# Nanobody designs against a bacterial pyridoxamine 5'-phosphate oxidase domain protein

## The starting design

The starting nanobody sat against a bacterial pyridoxamine 5'-phosphate oxidase N-terminal domain-containing protein. All structures and binding effects here were computed, and experiments would be needed to confirm them.

Target sequence: MPLSPDVRALLEEPNFAHLATLMPDGSPHSAPVWVGVEGDRILIATGDGSLKGKNTKRDPRVSLSVVAMDNPYREAQLRGRVVERRPDPKLEVIDRISRKYTGKEFSMRGNPEQRVVLVIEVERARYTVLPFRHALPKHG

Starting nanobody: QVQLQESGGGLVQAGGSLRLSCAASGSISSFSAMGWYRQAPGKQREFVAISNKLIINYAGSVKGRFTISRDNAKNTVYLQMNSLEPEDTAVYYCNVLKSLKDYWGQGTQVTVSA

The two are predicted to dock like this:
């Protein structure tokens, strides 16, 4: 589905997304991930043998929860599925995602032939700005 | 599409200062990474500095001498270069990373004479 401007902004910004996948027994697993946006699809770079790699190979259904780093009450809830598993043997996609989040290329360069990009088609999305004020920690 | 225009390069003596500017056309979020790379003759392009709303990072060779700053209202990034050394001589390129695509300016020459 097309991404709305508000959902697209959350995904383009260096916010953590919390990816849910299904374990072999059908129970949920959730982990924070880096994301990129390509057109109207969400990209997650991972190892092919990782838990999220294995889970999505078996069952492509996923969900994502995203809050903005600068306003934790600006949020999106997304449901979709992995529609492509794209090899990234030159680490080009993960390097761009890493530069988005850290300003540096991806530091873990071992086993590049095992690197895969999960391409996610979004099927449902909800964007919300909750009416709360957060007491953010001051930096030293 | 993002188009970038650098300015502020030139010839300067060692120990001197220059300020580079890079204006981006189009809508650039304050979270988009904008930054500077440089390429000396016969060398690979190397990272200099990057800024977005959450991070500022510098190459070790320029830390403490160079300062990156942004004017998000003008979609412009600046590089203040102080205590310049001859090894800083290079073409300086502005970079924006948006939607997993790199956009590059045409470059501006900085030459530091001994």
């Amino acid at each position: 589905m097309p991404l709305s401007p508000d959902v697209r902004a959350l995904l383009e910004e260096p916010n953590f997304a919390h990816l849910a996948t299904l374990m072999p027994d059908g129970s949920p697993h959730s982990a924070p991930v880096w994301v990129g946006v390509e057109g109207d699809r969400i990209l997650i770079a991972t190892g092919d043998g990782s838990l999220k790699g294995k889970n999505t190979k078996r069952d492509p259904r996923v969900s994502l929860s995203v809050v903005a780093m600068d306003n934790p009450y600006r949020e999106a809830q997304l449901r979709g599925r992995v529609v492509e598993r794209r090899p990234d043997p030159k680490l080009e996609v993960i390097d761009r995602i890493s530069r988005k989040y850290t300003g540096k290329e991806f530091s873990m360069r071992g086993n590049p032939e095992q690197r895969v990009v999960l391409v996610i088609e979004v099927e449902r999305a909800r964007y919300t700005v909750l009416p709360f004020r957060h007491a953010l920690p001051k930096h030293g | 599409q993002v188009q970038l225009q650098e300015s502020g390069g030139g010839l300067v003596q060692a120990g001197g200062s220059l300020r580079l500017s890079c204006a981006a056309s189009g809508s650039i979020s304050s979270f988009s990474a904008m930054g500077w790379y440089r390429q000396a003759p016969g060398k690979q392009r190397e990272f200099v500095a990057i800024s977005n709303k959450l991070i500022i990072n510098y190459a070790g060779s320029v830390k403490g001498r160079f300062t990156i700053s942004r004017d998000n209202a003008k979609n412009t990034v600046y590089l203040q270069m102080n205590s310049l050394e001859p090894e800083d001589t290079a073409v300086y390129y502005c970079n924006v990373l948006k939607s997993l695509k790199d956009y590059w300016g045409q470059g501006t020459q900085v030459t530091v004479s001994a």

Numbering runs sequentially along each chain, without an antibody scheme.

In CDR3, the binder's Leu97 and Leu100 lay against the target helix bearing Arg96, Ile97, Arg99 and Lys100. Binder Asp102 formed salt bridges with both arginines, and binder Ser99 hydrogen-bonded to target Glu12. In CDR2, Lys53 paired with target Asp70, while Leu54 rested on target Pro14 and Met69. CDR1 contributed Phe31, against target Glu13 and Pro14.

Each set of changes was made to the nanobody and compared with the best version so far, called the working design.

## Design 1: Met34→Val and Lys101→Arg

Neither Met34 in CDR1 nor Lys101 in CDR3 had a steady contact with the target. With valine and arginine in their places, computed binding went up, and this became the working design.

Val34 still made no lasting contact, and Arg101 only grazed target Arg96. Elsewhere, binder Ser32 gained hydrogen bonds to target Glu12 and packing against Lys100, while binder Phe31 and Tyr37 lost their contacts. The benefit may have been indirect, through a reseating of CDR1.

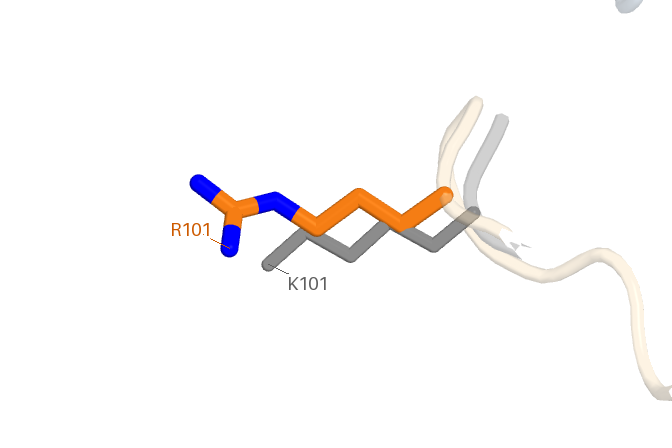
Lys101→Arg, with the old side chain gray and the new one orange; target residues, blue in these close-ups, are too distant to appear here. The close-ups each come from a single predicted structure, whose polar contacts are dashed; the text goes by what most predictions agree on, which may be fewer bonds.

## Design 2: Asn57→Gly and Arg101→Leu

Asn57 in CDR2 brushed target Gly103 and Lys104, and Arg101 lightly touched target Arg96. Replacing them was predicted to weaken binding, so both stayed.

Gly57 lost touch with the target, while Leu101 still grazed Arg96. Glycine may have loosened the backbone, but such small contact differences did not explain the result.

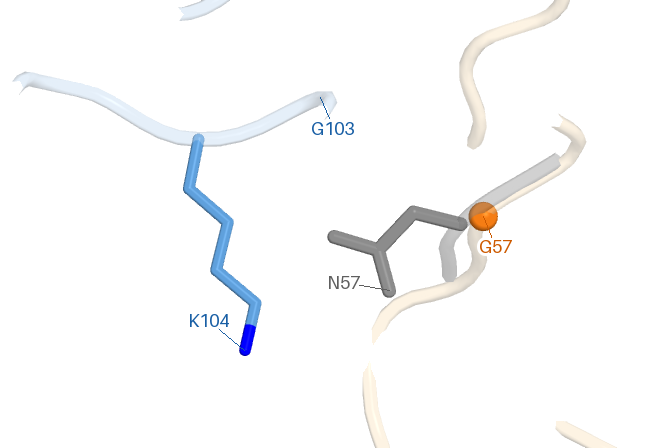
Asn57→Gly beside target Gly103 and Lys104.

## Design 3: Ile50→Tyr and Leu97→Ile

Ile50 in CDR2 rested on target Gly103, and Leu97 lay against target Arg96 and Lys100. Computed binding went sharply down, and the pair was dropped.

No reliable bound arrangement emerged. Tyrosine may have been too large so near the target backbone, or isoleucine's earlier branch may have fitted the helix poorly.

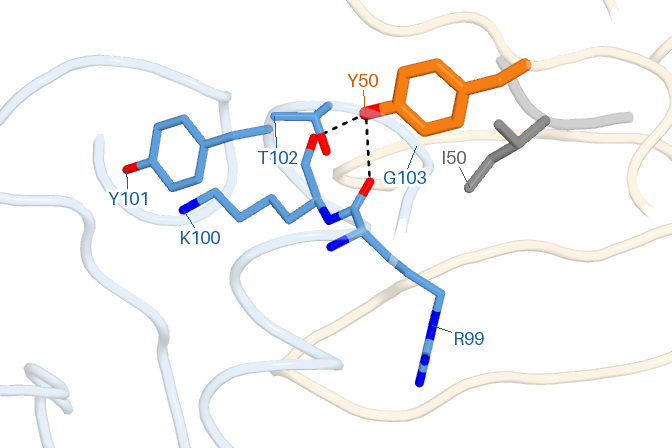
Ile50→Tyr with the target stretch from Arg99 to Gly103.

## Design 4: Asn52→Gly and Asp102→Glu

Asn52 in CDR2 hydrogen-bonded to the backbone of target Lys100, and Asp102 bridged target Arg96 and Arg99. These changes were predicted to diminish binding greatly and were not kept.

The nanobody could not be placed with confidence. Glycine has no side chain to make that hydrogen bond, and glutamate's extra carbon may have carried the charge out of position.

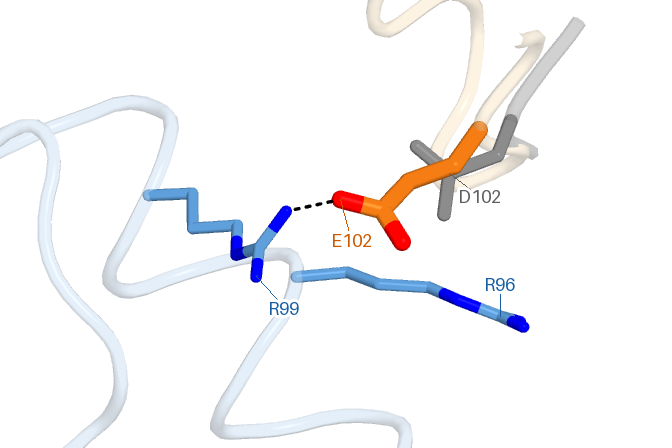
Asp102→Glu beside target Arg96 and Arg99.

## Design 5: Ser99→Gln and Leu100→Met

Binder Ser99 bonded to target Glu12 through both backbone and side chain. Binder Leu100 sat among target Gly36, Val37, Leu43, Arg96 and Ile97. Computed binding went down, leaving the working design unchanged.

Gln99 only skimmed the surface around Glu12, without the hydrogen bonds. Met100 reached target Val93 but gave up Val37 and Leu43, and binder Lys53 lost a salt bridge to target Glu13. The longer side chains probably seated the loop less snugly.

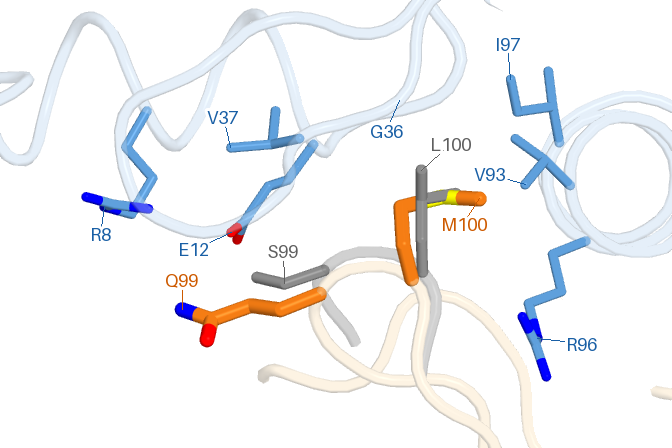
Leu100→Met and Ser99→Gln among target residues including Glu12, Val37, Val93 and Ile97.

## Design 6: Leu54→Phe and Asn57→Arg

Leu54 covered target Pro14 and Met69, while Asn57 made only glancing contact with target Gly103 and Lys104. The pair was predicted to boost binding strongly, and both changes entered the working design.

Phe54 kept leucine's contacts and extended to target Asp70. Arg57 hydrogen-bonded to the Gly103 backbone and lay along Lys104, despite their like charges. A broad ring plausibly covered the proline and methionine better, and arginine could reach a backbone that asparagine had only brushed. Their shares of the gain could not be separated.

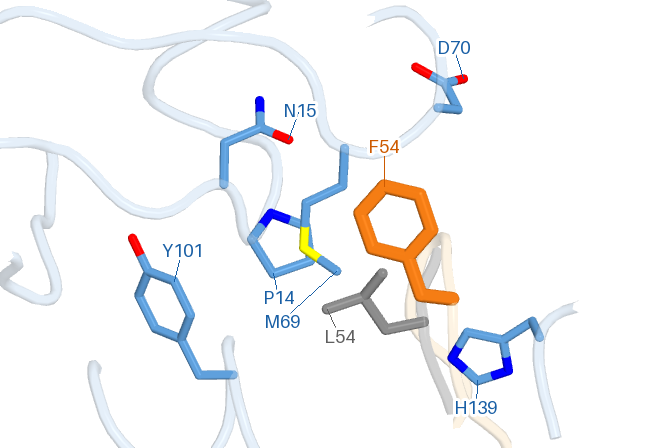
Leu54→Phe among target residues including Pro14, Met69 and Asp70.

## Design 7: Asn52→Asp and Ser99→Gly

Asn52 now touched target Pro14 as well as bonding to the Lys100 backbone, and binder Ser99 held target Glu12. Computed binding went far down, and neither change was retained.

No dependable pose was found. Aspartate cannot normally donate a hydrogen bond to a backbone carbonyl as asparagine can, and glycine lacks serine's hydroxyl. Either loss could have mattered.

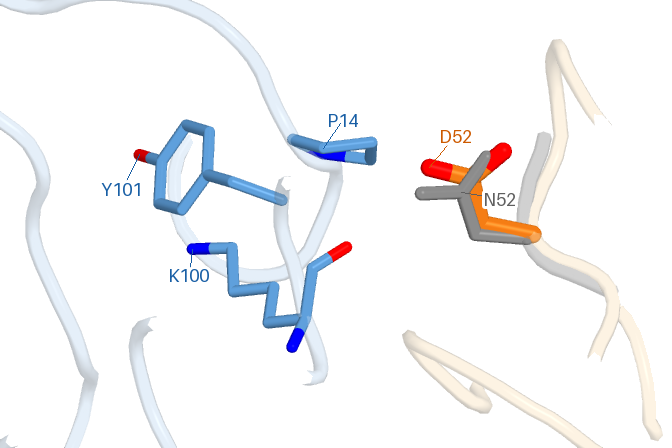
Asn52→Asp, overlaid on the working design's pose, near target Pro14, Lys100 and Tyr101.

## Design 8: Ser32→Asp and Phe54→Leu

Ser32 in CDR1 hydrogen-bonded to target Glu12 and touched Lys100, while Phe54 spanned target Pro14, Met69 and Asp70. The changes were predicted to weaken binding substantially and were set aside.

Asp32 kept only Lys100, probably repelled by the acidic Glu12. Leu54 kept only Pro14, and binder Lys53 lost target Glu13. With position 32 also changed, this was not a clean test of phenylalanine.

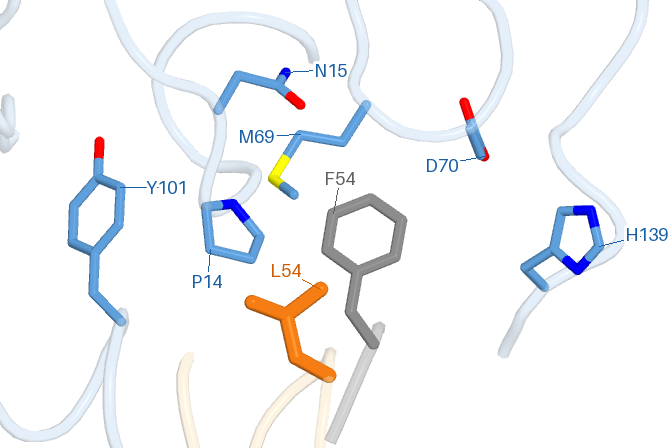
Phe54→Leu with target neighbors including Pro14, Met69 and Asp70.

## Design 9: Ser99→Thr and Arg101→Ile

Binder Ser99 was hydrogen-bonded to target Glu12, and Arg101 lay at the fringe of target Arg96. A large drop in computed binding followed, so both were left as they were.

Thr99 retained only the backbone bond to Glu12, Ile101 made no steady contact, and binder Leu97 slipped off target Arg99. Threonine's methyl group may have turned its hydroxyl away, though these modest losses only partly explained the drop.

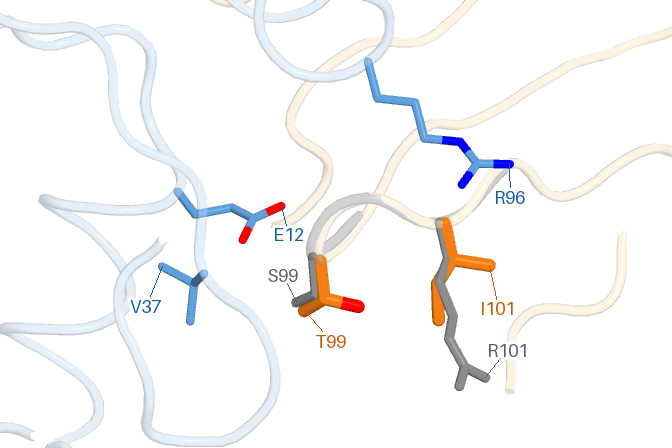
Ser99→Thr and Arg101→Ile near target Glu12, Val37 and Arg96.

## Design 10: Ser99→Arg and Leu100→Ile

Binder Ser99 gripped target Glu12, and Leu100 filled the patch around target Val37, Leu43 and Ile97. The pair was predicted to diminish binding severely and was discarded.

The complex had no credible arrangement. Arginine could in principle pair with glutamate, but may have been too long here, and isoleucine would have altered the shape facing the hydrophobic patch.

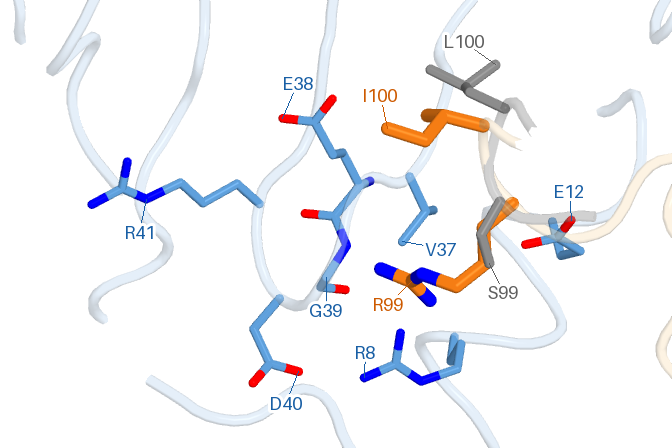
Leu100→Ile and Ser99→Arg, overlaid on the working design's pose, near target residues including Arg8, Glu12 and Val37.

## Design 11: Ser99→Gly and Leu100→Ala

The same residues, Ser99 on target Glu12 and Leu100 on the hydrophobic patch, were given smaller replacements. Computed binding went steeply down, and the working design stood.

The placement was again uncertain. Removing both the hydroxyl and most of the leucine probably left this part of CDR3 little to hold with.

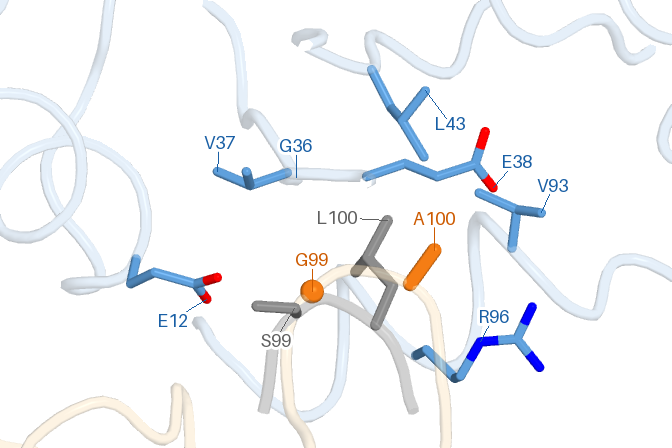
Leu100→Ala and Ser99→Gly beside target residues including Glu12, Val37 and Leu43.

## Design 12: Ser32→Trp and Ser99→Ala

Both binder serines hydrogen-bonded to target Glu12, and Ser32 also touched target Lys100. Exchanging them was predicted to weaken binding greatly, so they remained.

Trp32 and Ala99 only brushed Glu12. Binder Phe31 settled onto target Glu13, Pro14 and Asp70, while binder Lys53 lost Glu13. The new packing apparently could not replace the hydrogen bonds around the glutamate.

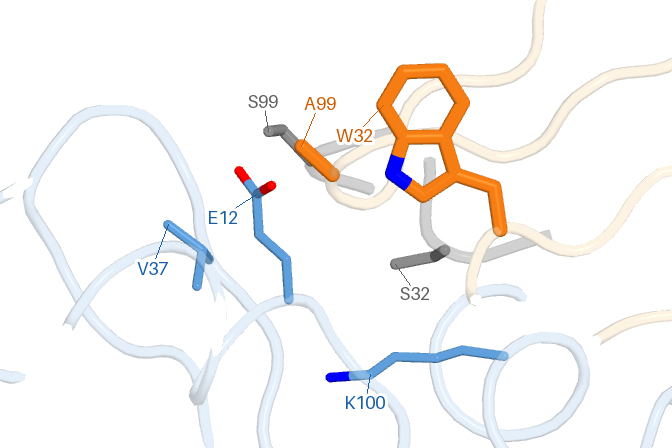
Ser32→Trp and Ser99→Ala with target Glu12, Val37 and Lys100.

## Design 13: Ser99→Ala and Asp102→Thr

Binder Ser99 engaged target Glu12, and Asp102 paired with target Arg96 and Arg99. Computed binding went down by a wide margin, and the changes were abandoned.

No pose could be trusted. Alanine offers no side-chain hydrogen bond and threonine no negative charge, so CDR3 had probably lost separate polar anchors at once.

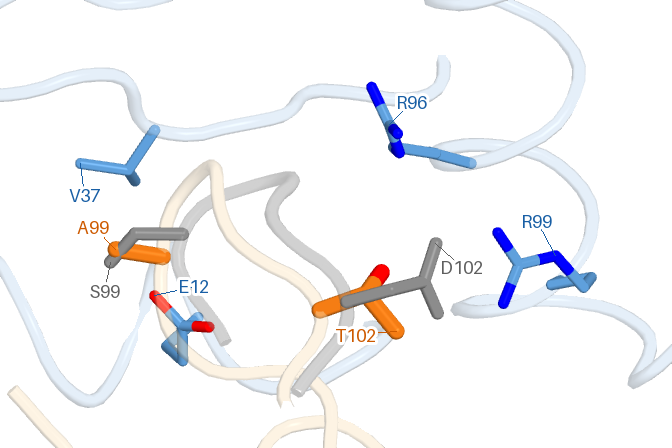
Asp102→Thr and Ser99→Ala, overlaid on the working design's pose, with target Glu12, Val37, Arg96 and Arg99.

## Design 14: Leu100→His and Asp102→Glu

Binder Leu100 nestled between the target's strands and helix, and Asp102 held target Arg96 and Arg99. The combination was predicted to diminish binding heavily and was not adopted.

The bound position was unresolved. Polar histidine likely suited the hydrophobic patch poorly. Glutamate had now accompanied a large loss twice, though always with another change.

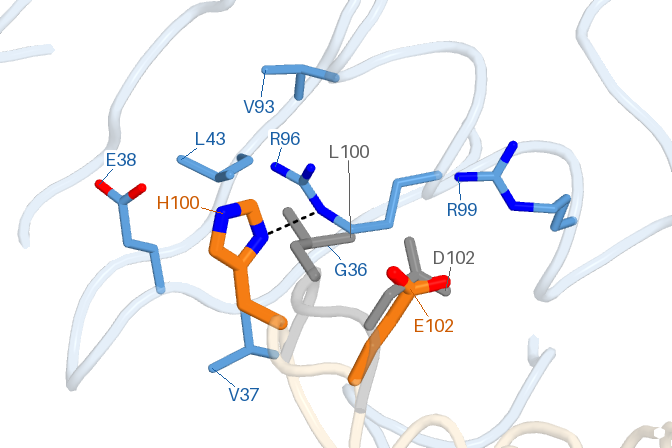
Leu100→His and Asp102→Glu among target residues including Val37, Leu43, Arg96 and Arg99.

## Design 15: Lys53→His and Leu100→Val

Lys53 formed salt bridges with target Glu13 and Asp70, despite lying near the positive Arg74. Binder Leu100 reached from target Val37 to Arg96. Computed binding went markedly down, and both original residues stayed.

His53 packed against Glu13 and Pro14 without salt bridges, as expected of a shorter, mostly neutral side chain. Val100 kept most of the patch but missed Arg96. Lost charge pairing and shorter reach may both have contributed.

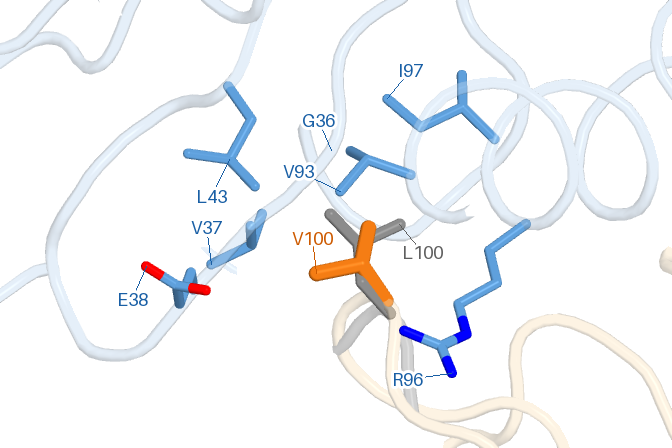
Leu100→Val among target residues including Val37, Leu43, Arg96 and Ile97.

## Design 16: Ser32→Arg and Lys53→Ile

Ser32 bonded to the backbone and side chain of target Glu12, and Lys53 linked target Glu13 and Asp70. These changes were predicted to weaken binding considerably and were not carried forward.

Arg32 traded serine's contacts for a salt bridge with Glu12, while Ile53 merely grazed target Pro14. Binder Phe54 also lost target Asp70. The new ion pair apparently did not make up for the contacts surrendered.

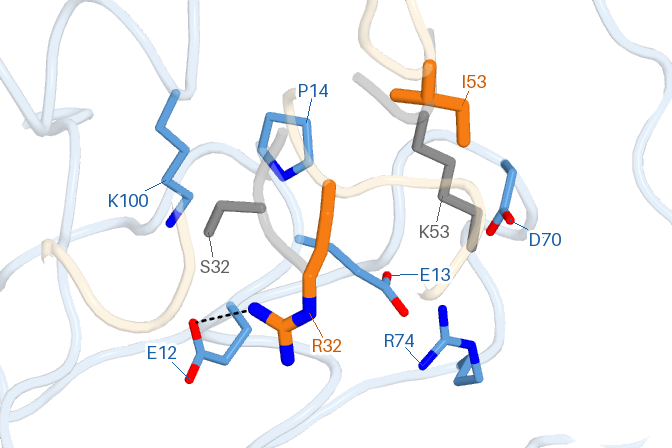
Lys53→Ile and Ser32→Arg near target residues including Glu12, Glu13 and Asp70.

## Design 17: Lys53→Leu and Leu97→Ala

Lys53 paired with target Glu13 and Asp70, and binder Leu97 lay across target Arg96, Arg99 and Lys100. Computed binding went sharply down, and the working design was retained.

No convincing complex formed. Leucine cannot pair with the acids, and alanine was probably too short to cover the hydrocarbon stems of the helix's basic residues.

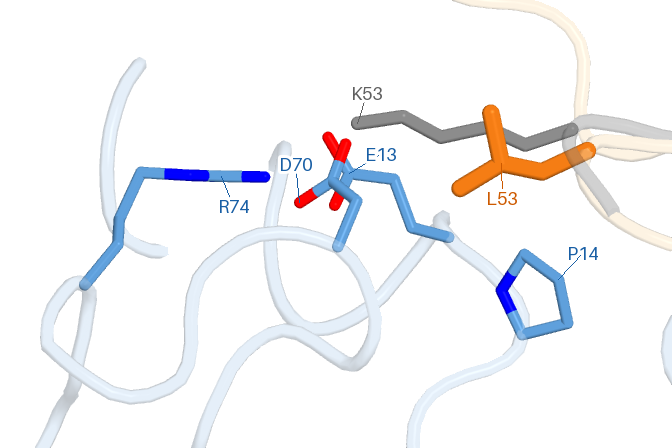
Lys53→Leu beside target Glu13, Pro14, Asp70 and Arg74.

## The final design and what the target wants

Design 6 was the best overall, carrying Met34→Val, Leu54→Phe, Asn57→Arg and Lys101→Arg. Its interface was modelled with confidence, and its predicted binding was far stronger than the starting design's.

Final nanobody: QVQLQESGGGLVQAGGSLRLSCAASGSISSFSAVGWYRQAPGKQREFVAISNKFIIRYAGSVKGRFTISRDNAKNTVYLQMNSLEPEDTAVYYCNVLKSLRDYWGQGTQVTVSA

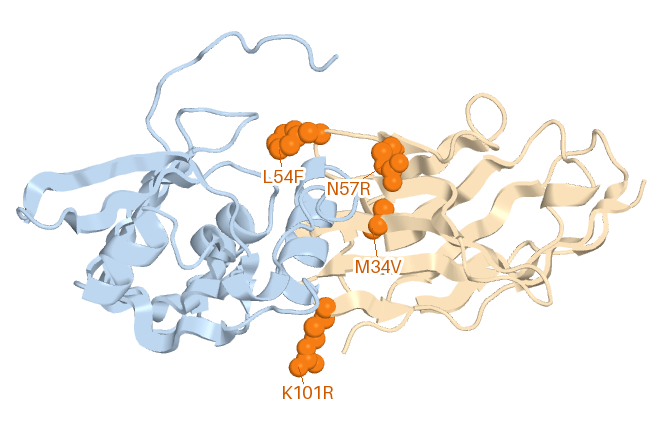
The final complex, with the target pale blue, the binder pale orange and side chains that differ from the start as orange spheres.

Because changes came in pairs, each preference is an inference. In CDR3, the predictions favored leucine at binder position 100 for the target's Val37, Leu43 and Ile97 patch, leucine at 97 along the helix, and aspartate at 102 for target Arg96 and Arg99. Target Glu12 appeared best served by small hydroxyl-bearing side chains, the serines at binder positions 32 and 99.

In CDR2, they favored lysine at 53 for target Glu13 and Asp70, an aromatic ring at 54 over target Pro14 and Met69, and the compact Ile50 against target Gly103. Binder Asn52 and Arg57 supplied hydrogen bonds to the target backbone.

The predictions argued against bulk or acid beside target Glu12, removing the charge at binder positions 53 or 102, and shrinking either CDR3 leucine. Even conservative swaps, such as serine to threonine, leucine to isoleucine and aspartate to glutamate, appeared only in designs predicted to bind much more weakly.